# Tuning a nanobody against an iron-sulfur cluster assembly accessory protein

Target, an iron-sulfur cluster assembly accessory protein from Chloroflexota: MAETPTVEPIVRFTDEAYAKLSEIISGHANPVAGLRLQITSREGGQFHHLLSLVEDGAQAEGDLKIEAGDICVFTDQRSAPYLRNVEVHYFEEGDERGLEFRNPNPLWTDPREFQIQDLFDQFINPQISAHGGRIELIAVEGRTAYVEFSGGCVGCGMINVTLQQGVEVAVKENVPDIDQIVDATDHNSGTNPYYQPSKK

Starting nanobody, numbered sequentially along its chain: EVKLVESGGGLVQPGGSLRLSCAASGSVSDTYFMGWYRQTPGKQRDLVADIRGNGSTNYGDSVKGRFTISRDNTKNTVYLQMNSLKPEDTAVYYCYGMFENFRLYWGQGTQVTVSS

Modelled complex:
Amino acid sequence: MAETPTVEPIVRFTDEAYAKLSEIISGHANPVAGLRLQITSREGGQFHHLLSLVEDGAQAEGDLKIEAGDICVFTDQRSAPYLRNVEVHYFEEGDERGLEFRNPNPLWTDPREFQIQDLFDQFINPQISAHGGRIELIAVEGRTAYVEFSGGCVGCGMINVTLQQGVEVAVKENVPDIDQIVDATDHNSGTNPYYQPSKK
Amino acid sequence: EVKLVESGGGLVQPGGSLRLSCAASGSVSDTYFMGWYRQTPGKQRDLVADIRGNGSTNYGDSVKGRFTISRDNTKNTVYLQMNSLKPEDTAVYYCYGMFENFRLYWGQGTQVTVSS
């Protein structure tokens, strides 16, 4: 039986980030279990991160605990491979203040992920870009590809079921280890670990 | 997104008082802190006061003892009670706060003028 090999994700906070985050944690109204760090997209060819407080008892089922020094950090299973040696920095420059995520990981670690995104970029996105739309891969888990539709195809209203079915056929024909496509905005499934409101 | 709306600014004589309000709306479930900065023409914004979720506060040195920051028990609204106002308190007062993903948001500012 294999030991837990998921200790590889290691997050580091600069002194500035540690000080600011510790201040916010200690000033929070309710007890805090730690922070949650996720990869939310790769839009624009770079990782987009979300860091949030996790109150005691609010830990998400299935989350992994990451090595991060004195602050407990949690993440979802799909983010973990892309959080190796991530450094979190906090800056204050005049009126600008915020987090900076220095993420050295490659955007894709599974060859199927590269194949699927390449398919989207070469064949799908050119066709839907005329309407301002875009499809982006979030992750592959097992035999399922999780995707996000954005731009005009979201702004014009409902997600087009026919488009999603066509994408699914194209992926299955070119990446045989994938059985289905799941849209990240589909909150109707309690089993969609990548569900996000479309407000971001 | 979060929207911050200030109110309560105006003209007041030296020695007078004003109370500023700032209401936050939108994605405010993770409100980490809220507070006030002020800016006089040609200068950088200076901290006036902020308040955290547990009620702890910070004040700028020039306003300690004269200004009090407080929070509505229903939260998402903060107040700045400004007493013993001086001409050097004349500035645009900006509400600010840190919310989800540790993002900082600013209001549009409200003018406070202290003159006889």

Every structure and binding outcome here is computed rather than measured.

## Step 1

Problem: What does Y32L+R52N, in the binder's CDR1 and CDR2 loops, do to the starting baseline?

Solution: Computed binding falls sharply. In the baseline, Y32 rests against target I24 and L53, while R52 touches target G27 and forms a salt bridge with target E23. The variant loses both an aromatic ring and a positive charge and has no reliable predicted placement. Either loss could be responsible.

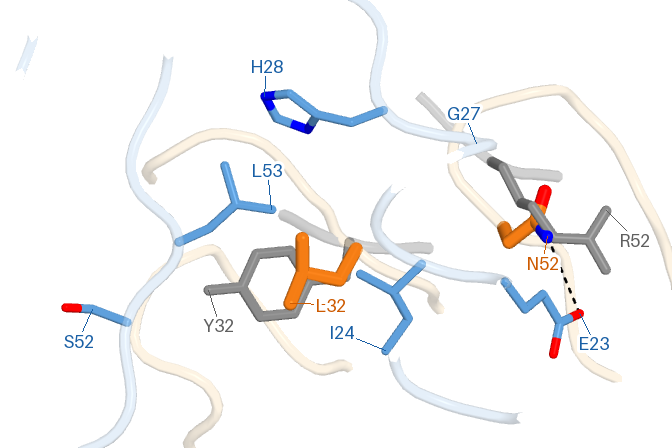
Y32L+R52N near target E23, I24, G27 and L53, with old side chains gray, new ones orange and target residues blue. Each close-up shows one of several predicted models, with close polar atoms joined by dashes; the text counts only contacts that most of the models share.

## Step 2

Problem: How does the binder fare with S27R+F102G, in CDR1 and CDR3?

Solution: The pair is computed to be highly unfavorable, leaving the binding mode uncertain. S27 has no consistent target contact, but F102 nestles among target L21, I24, L35, L51, S52, L53 and L99. Emptying this largely hydrophobic pocket is the likelier cause, though this step cannot separate the mutations.

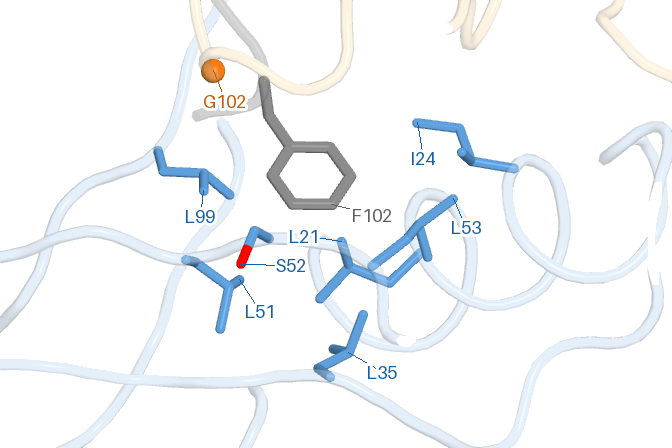
F102G overlaid on the baseline pose, among target L21, I24, L35, L51, L53 and L99.

## Step 3

Problem: What follows from R52T+G53S+E100L, spanning the binder's CDR2 and CDR3?

Solution: Computed binding goes far down, and no dependable complex emerges. Threonine cannot reproduce R52's salt bridge to target E23, and serine may disturb G53's backbone hydrogen bond with target G27. E100 has no lasting contact to lose. Each mutation's share is unknown.

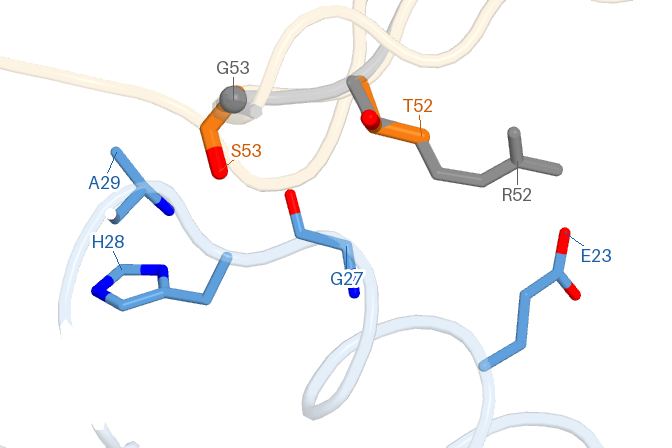
R52T+G53S superimposed on the baseline pose, beside target E23, G27, H28 and A29.

## Step 4

Problem: What happens with G53Y alone, in the binder's CDR2?

Solution: It is computed to be strongly unfavorable. G53 normally hydrogen-bonds to target G27, backbone to backbone, whereas the variant cannot be placed with confidence. Glycine permits close approach and unusual backbone angles, so a bulky ring probably crowds or reshapes this loop.

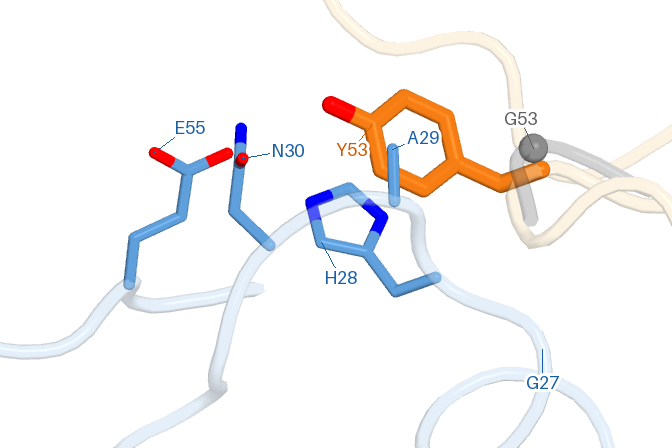
G53Y overlaid on the baseline pose, near target G27, H28, A29 and N30.

## Step 5

Problem: How does the binder respond to F102G by itself?

Solution: Computed binding drops steeply, with no convincing pose. Glycine offers nothing to the leucine-rich target pocket that holds the phenyl ring. This mutation is therefore enough to produce a loss like that in step 2.

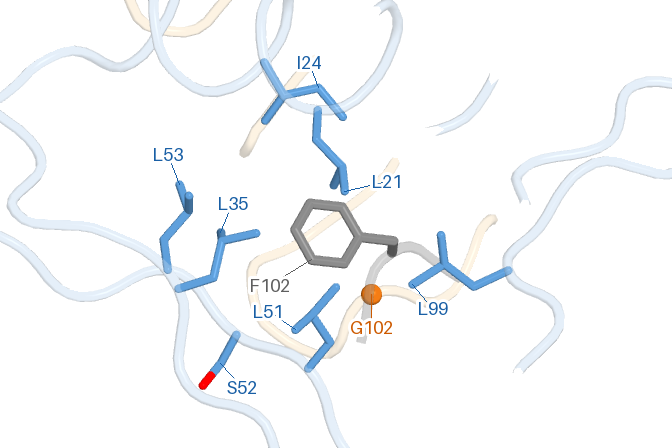
F102G set onto the baseline pose, surrounded by target L21, I24, L35, L51, L53 and L99.

## Step 6

Problem: Where does S27E+Y32F+N54V, in CDR1 and CDR2, take the binder?

Solution: Computed binding goes down heavily, and the pose is unresolved. Baseline N54 hydrogen-bonds to the backbone of target S26 and G27. Valine has no side-chain hydrogen-bonding group, which may matter, but the added charge at binder position 27 and the lost hydroxyl at 32 could also contribute.

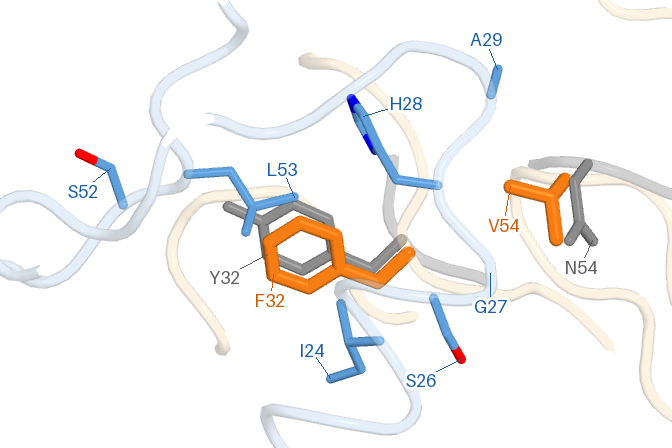
Y32F+N54V superimposed on the baseline pose, with target I24, S26, G27 and L53.

## Step 7

Problem: What is the effect of Y32M, in the binder's CDR1?

Solution: Computed binding goes down, so the starting design remains the baseline. Methionine reaches target I24 and L53 just as tyrosine does, so contacts alone do not explain the decline. A rigid ring may fit this hydrophobic patch better than a flexible chain.

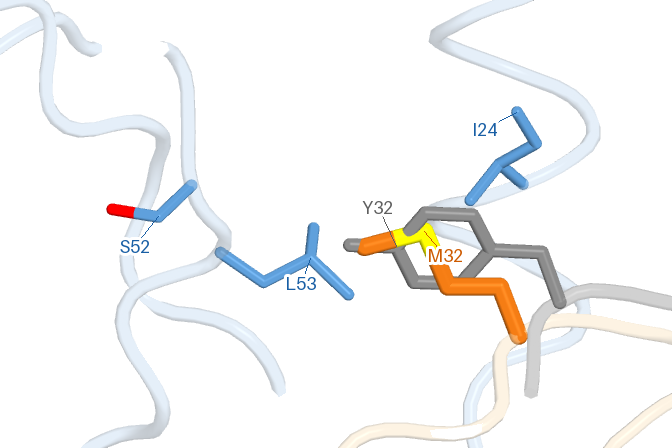
Y32M beside target I24, S52 and L53.

## Step 8

Problem: What comes of L104G, in the binder's CDR3?

Solution: Computed binding goes up, and L104G joins the baseline. Leucine's contact with target R97 disappears, but binder Y96 and W106 now lie against that arginine, suggesting that leucine obstructs a better arrangement. The gain comes even though binder R52 loses its salt bridge to target E23, binder N54 loses its bond to target S26, and binder D50 approaches the similarly negative target E23.

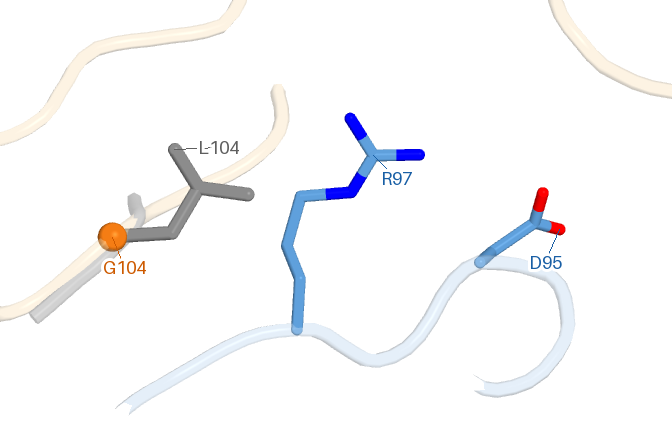
L104G near target D95 and R97.

## Step 9

Problem: How does Y32F+R103N, in the binder's CDR1 and CDR3, compare with this baseline?

Solution: The pair is computed to be favorable, and both mutations carry forward. F32 keeps the contacts with target I24 and L53, while neither residue at binder position 103 steadily touches the target. Elsewhere, binder Y37 gains packing against target R97, and the bonds to target E23 and S26 return. Neither mutation can take sole credit.

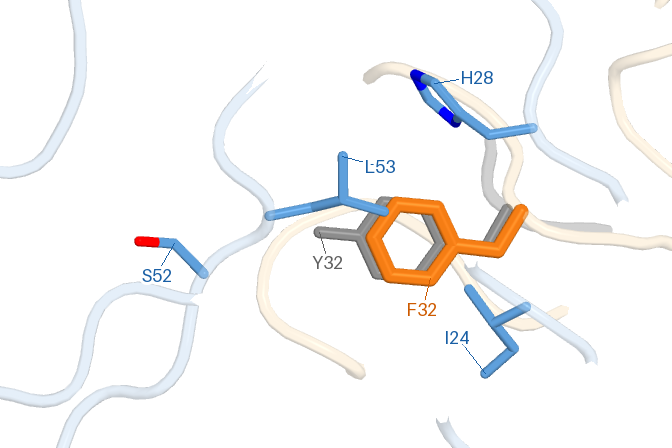
Y32F beside target I24, H28, S52 and L53.

## Step 10

Problem: What does D30E, in the binder's CDR1, do?

Solution: Computed binding is essentially unchanged, and the baseline keeps D30. The longer glutamate touches and hydrogen-bonds to target H28 but, like aspartate, sits near negatively charged target E55. Binder D50 also leaves the vicinity of target E23. Contacts that look better need not yield a net gain.

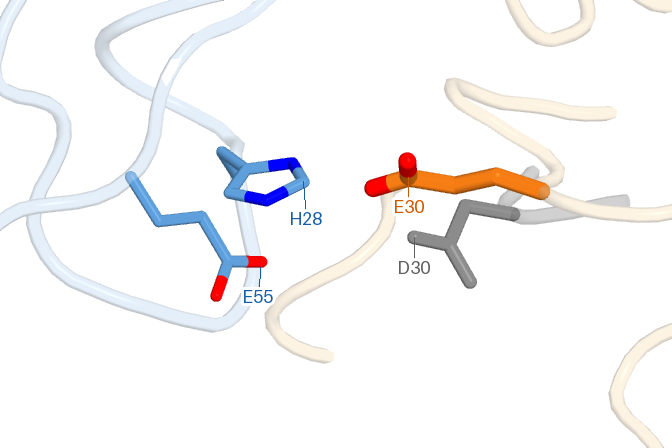
D30E with target H28 and E55.

## Step 11

Problem: How does the binder take R52K+F102Y, in CDR2 and CDR3?

Solution: Computed binding plunges, and no trustworthy pose remains. Lysine keeps the charge but may not match arginine's reach to target E23 and G27. Tyrosine would bring a polar hydroxyl into F102's hydrophobic pocket. Either could explain the loss, conservative as both look.

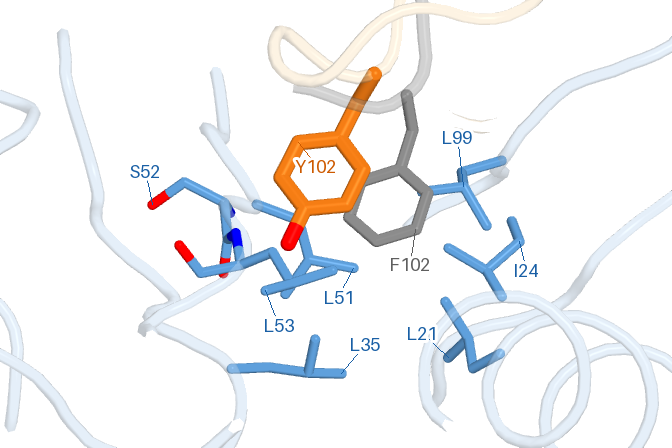
F102Y overlaid on the baseline pose, among target L21, I24, L35, L51, L53 and L99.

## Step 12

Problem: What results from F32D, in the binder's CDR1?

Solution: The mutation is computed to be very unfavorable. Aspartate still touches target I24 and adds a hydrogen bond to target H28, but loses target L53. That bond probably cannot repay the cost of replacing a ring with a charge on a hydrophobic surface.

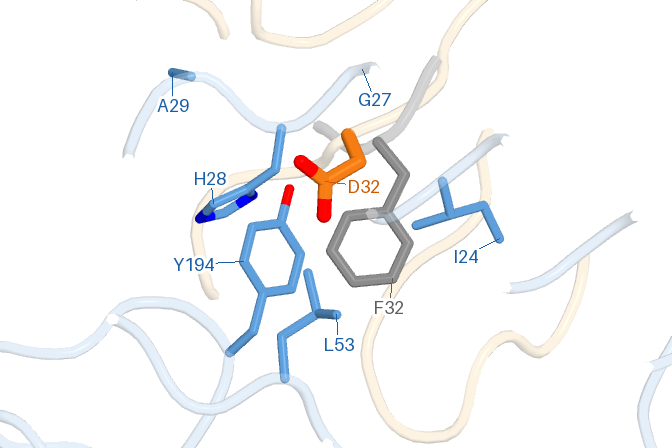
F32D near target I24, H28 and L53.

## Step 13

Problem: Where does D30E+F32Y+G104N, in CDR1 and CDR3, leave the binder?

Solution: Computed binding rises, and all three mutations enter the baseline. Unlike glycine, N104 lies against target R97 and hydrogen-bonds to its backbone. E30 engages target H28, while Y32 retains target I24 and L53. Because D30E alone is neutral, N104 is a plausible contributor, but its effect is not isolated.

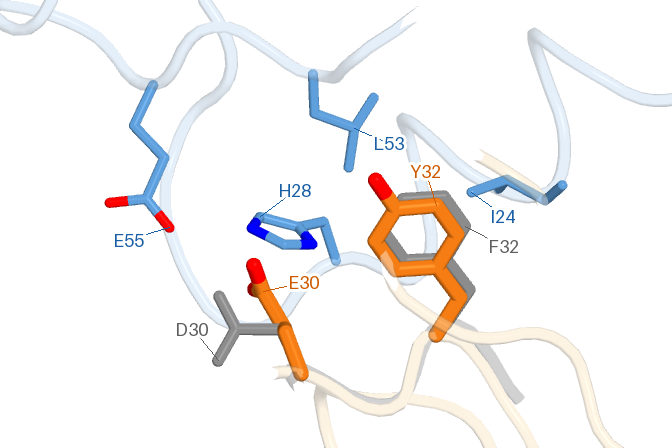
D30E+F32Y beside target I24, H28, L53 and E55.

## Step 14

Problem: What happens when E30D+N104L restores two of the binder's starting residues?

Solution: Computed binding goes down markedly. D30 loses hold of target H28 while staying near target E55. L104 touches target R97 without the backbone hydrogen bond, and binder Y96 and W106 lose their packing there. This fits the obstruction suggested in step 8, though both mutations may play a part.

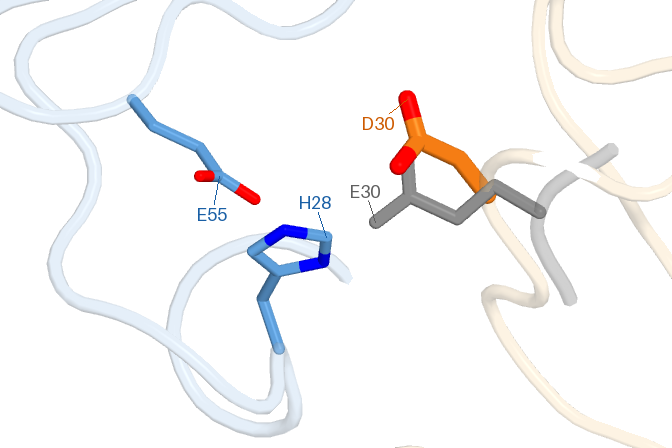
E30D with target H28 and E55.

## Step 15

Problem: How does N54L+Y96F+N101K, in the binder's CDR2 and CDR3, turn out?

Solution: The combination is computed to be strongly unfavorable, with no well-defined pose, so the baseline stands. Leucine cannot supply N54's side-chain hydrogen bond to the backbone of target S26. The other mutations alter Y96, which meets target R97, and put a charge where N101 touches hydrophobic target L50. Any of these could contribute.

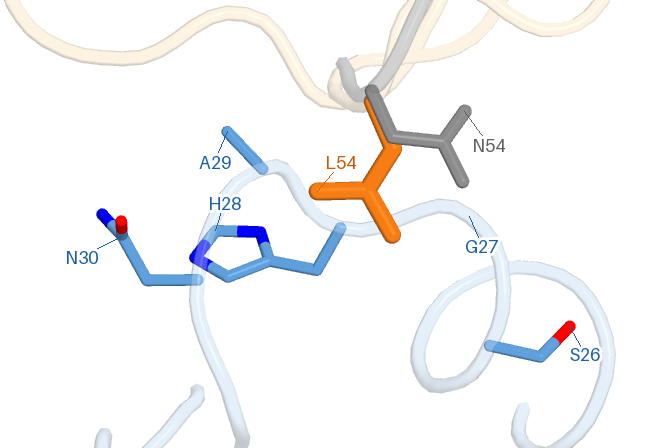
N54L superimposed on the baseline pose, near target S26, G27, H28 and A29.

## What the predictions favor

The best design comes from step 13. It carries D30E+R103N+L104N relative to the start, with far better computed binding and a confidently predicted interface.

Its sequence: EVKLVESGGGLVQPGGSLRLSCAASGSVSETYFMGWYRQTPGKQRDLVADIRGNGSTNYGDSVKGRFTISRDNTKNTVYLQMNSLKPEDTAVYYCYGMFENFNNYWGQGTQVTVSS

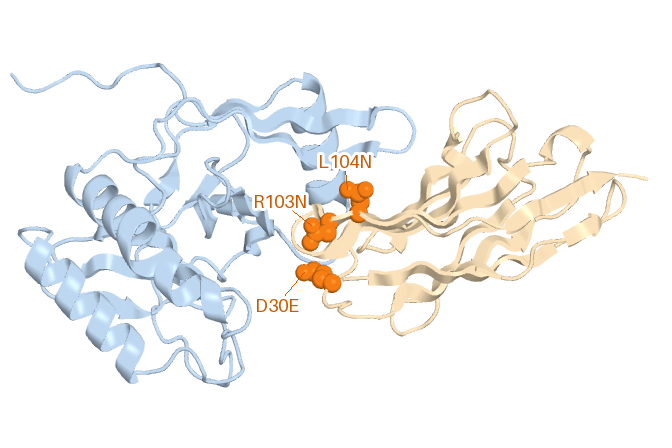
The final complex, with the target pale blue, the binder pale orange and side chains that differ from the start as orange spheres.

The predictions favor phenylalanine at binder position 102, filling the target's leucine-rich pocket, and tyrosine or phenylalanine at 32, covering target I24 and L53. Along the target backbone at S26 and G27, they favor glycine at binder position 53. Keeping binder R52 and N54 also looks prudent, although both are changed only in combinations, and R52's salt bridge is absent from the final model.

Around target R97, the favored arrangement combines binder Y37, Y96 and W106 with a small or hydrogen-bonding residue at 104. Binder R45 pairs with target D95, and binder E30 reaches target H28, though E30 shows no benefit alone.

The predictions argue against emptying the pocket, adding bulk at binder position 53, placing an acidic or flexible side chain at 32, or keeping leucine at 104.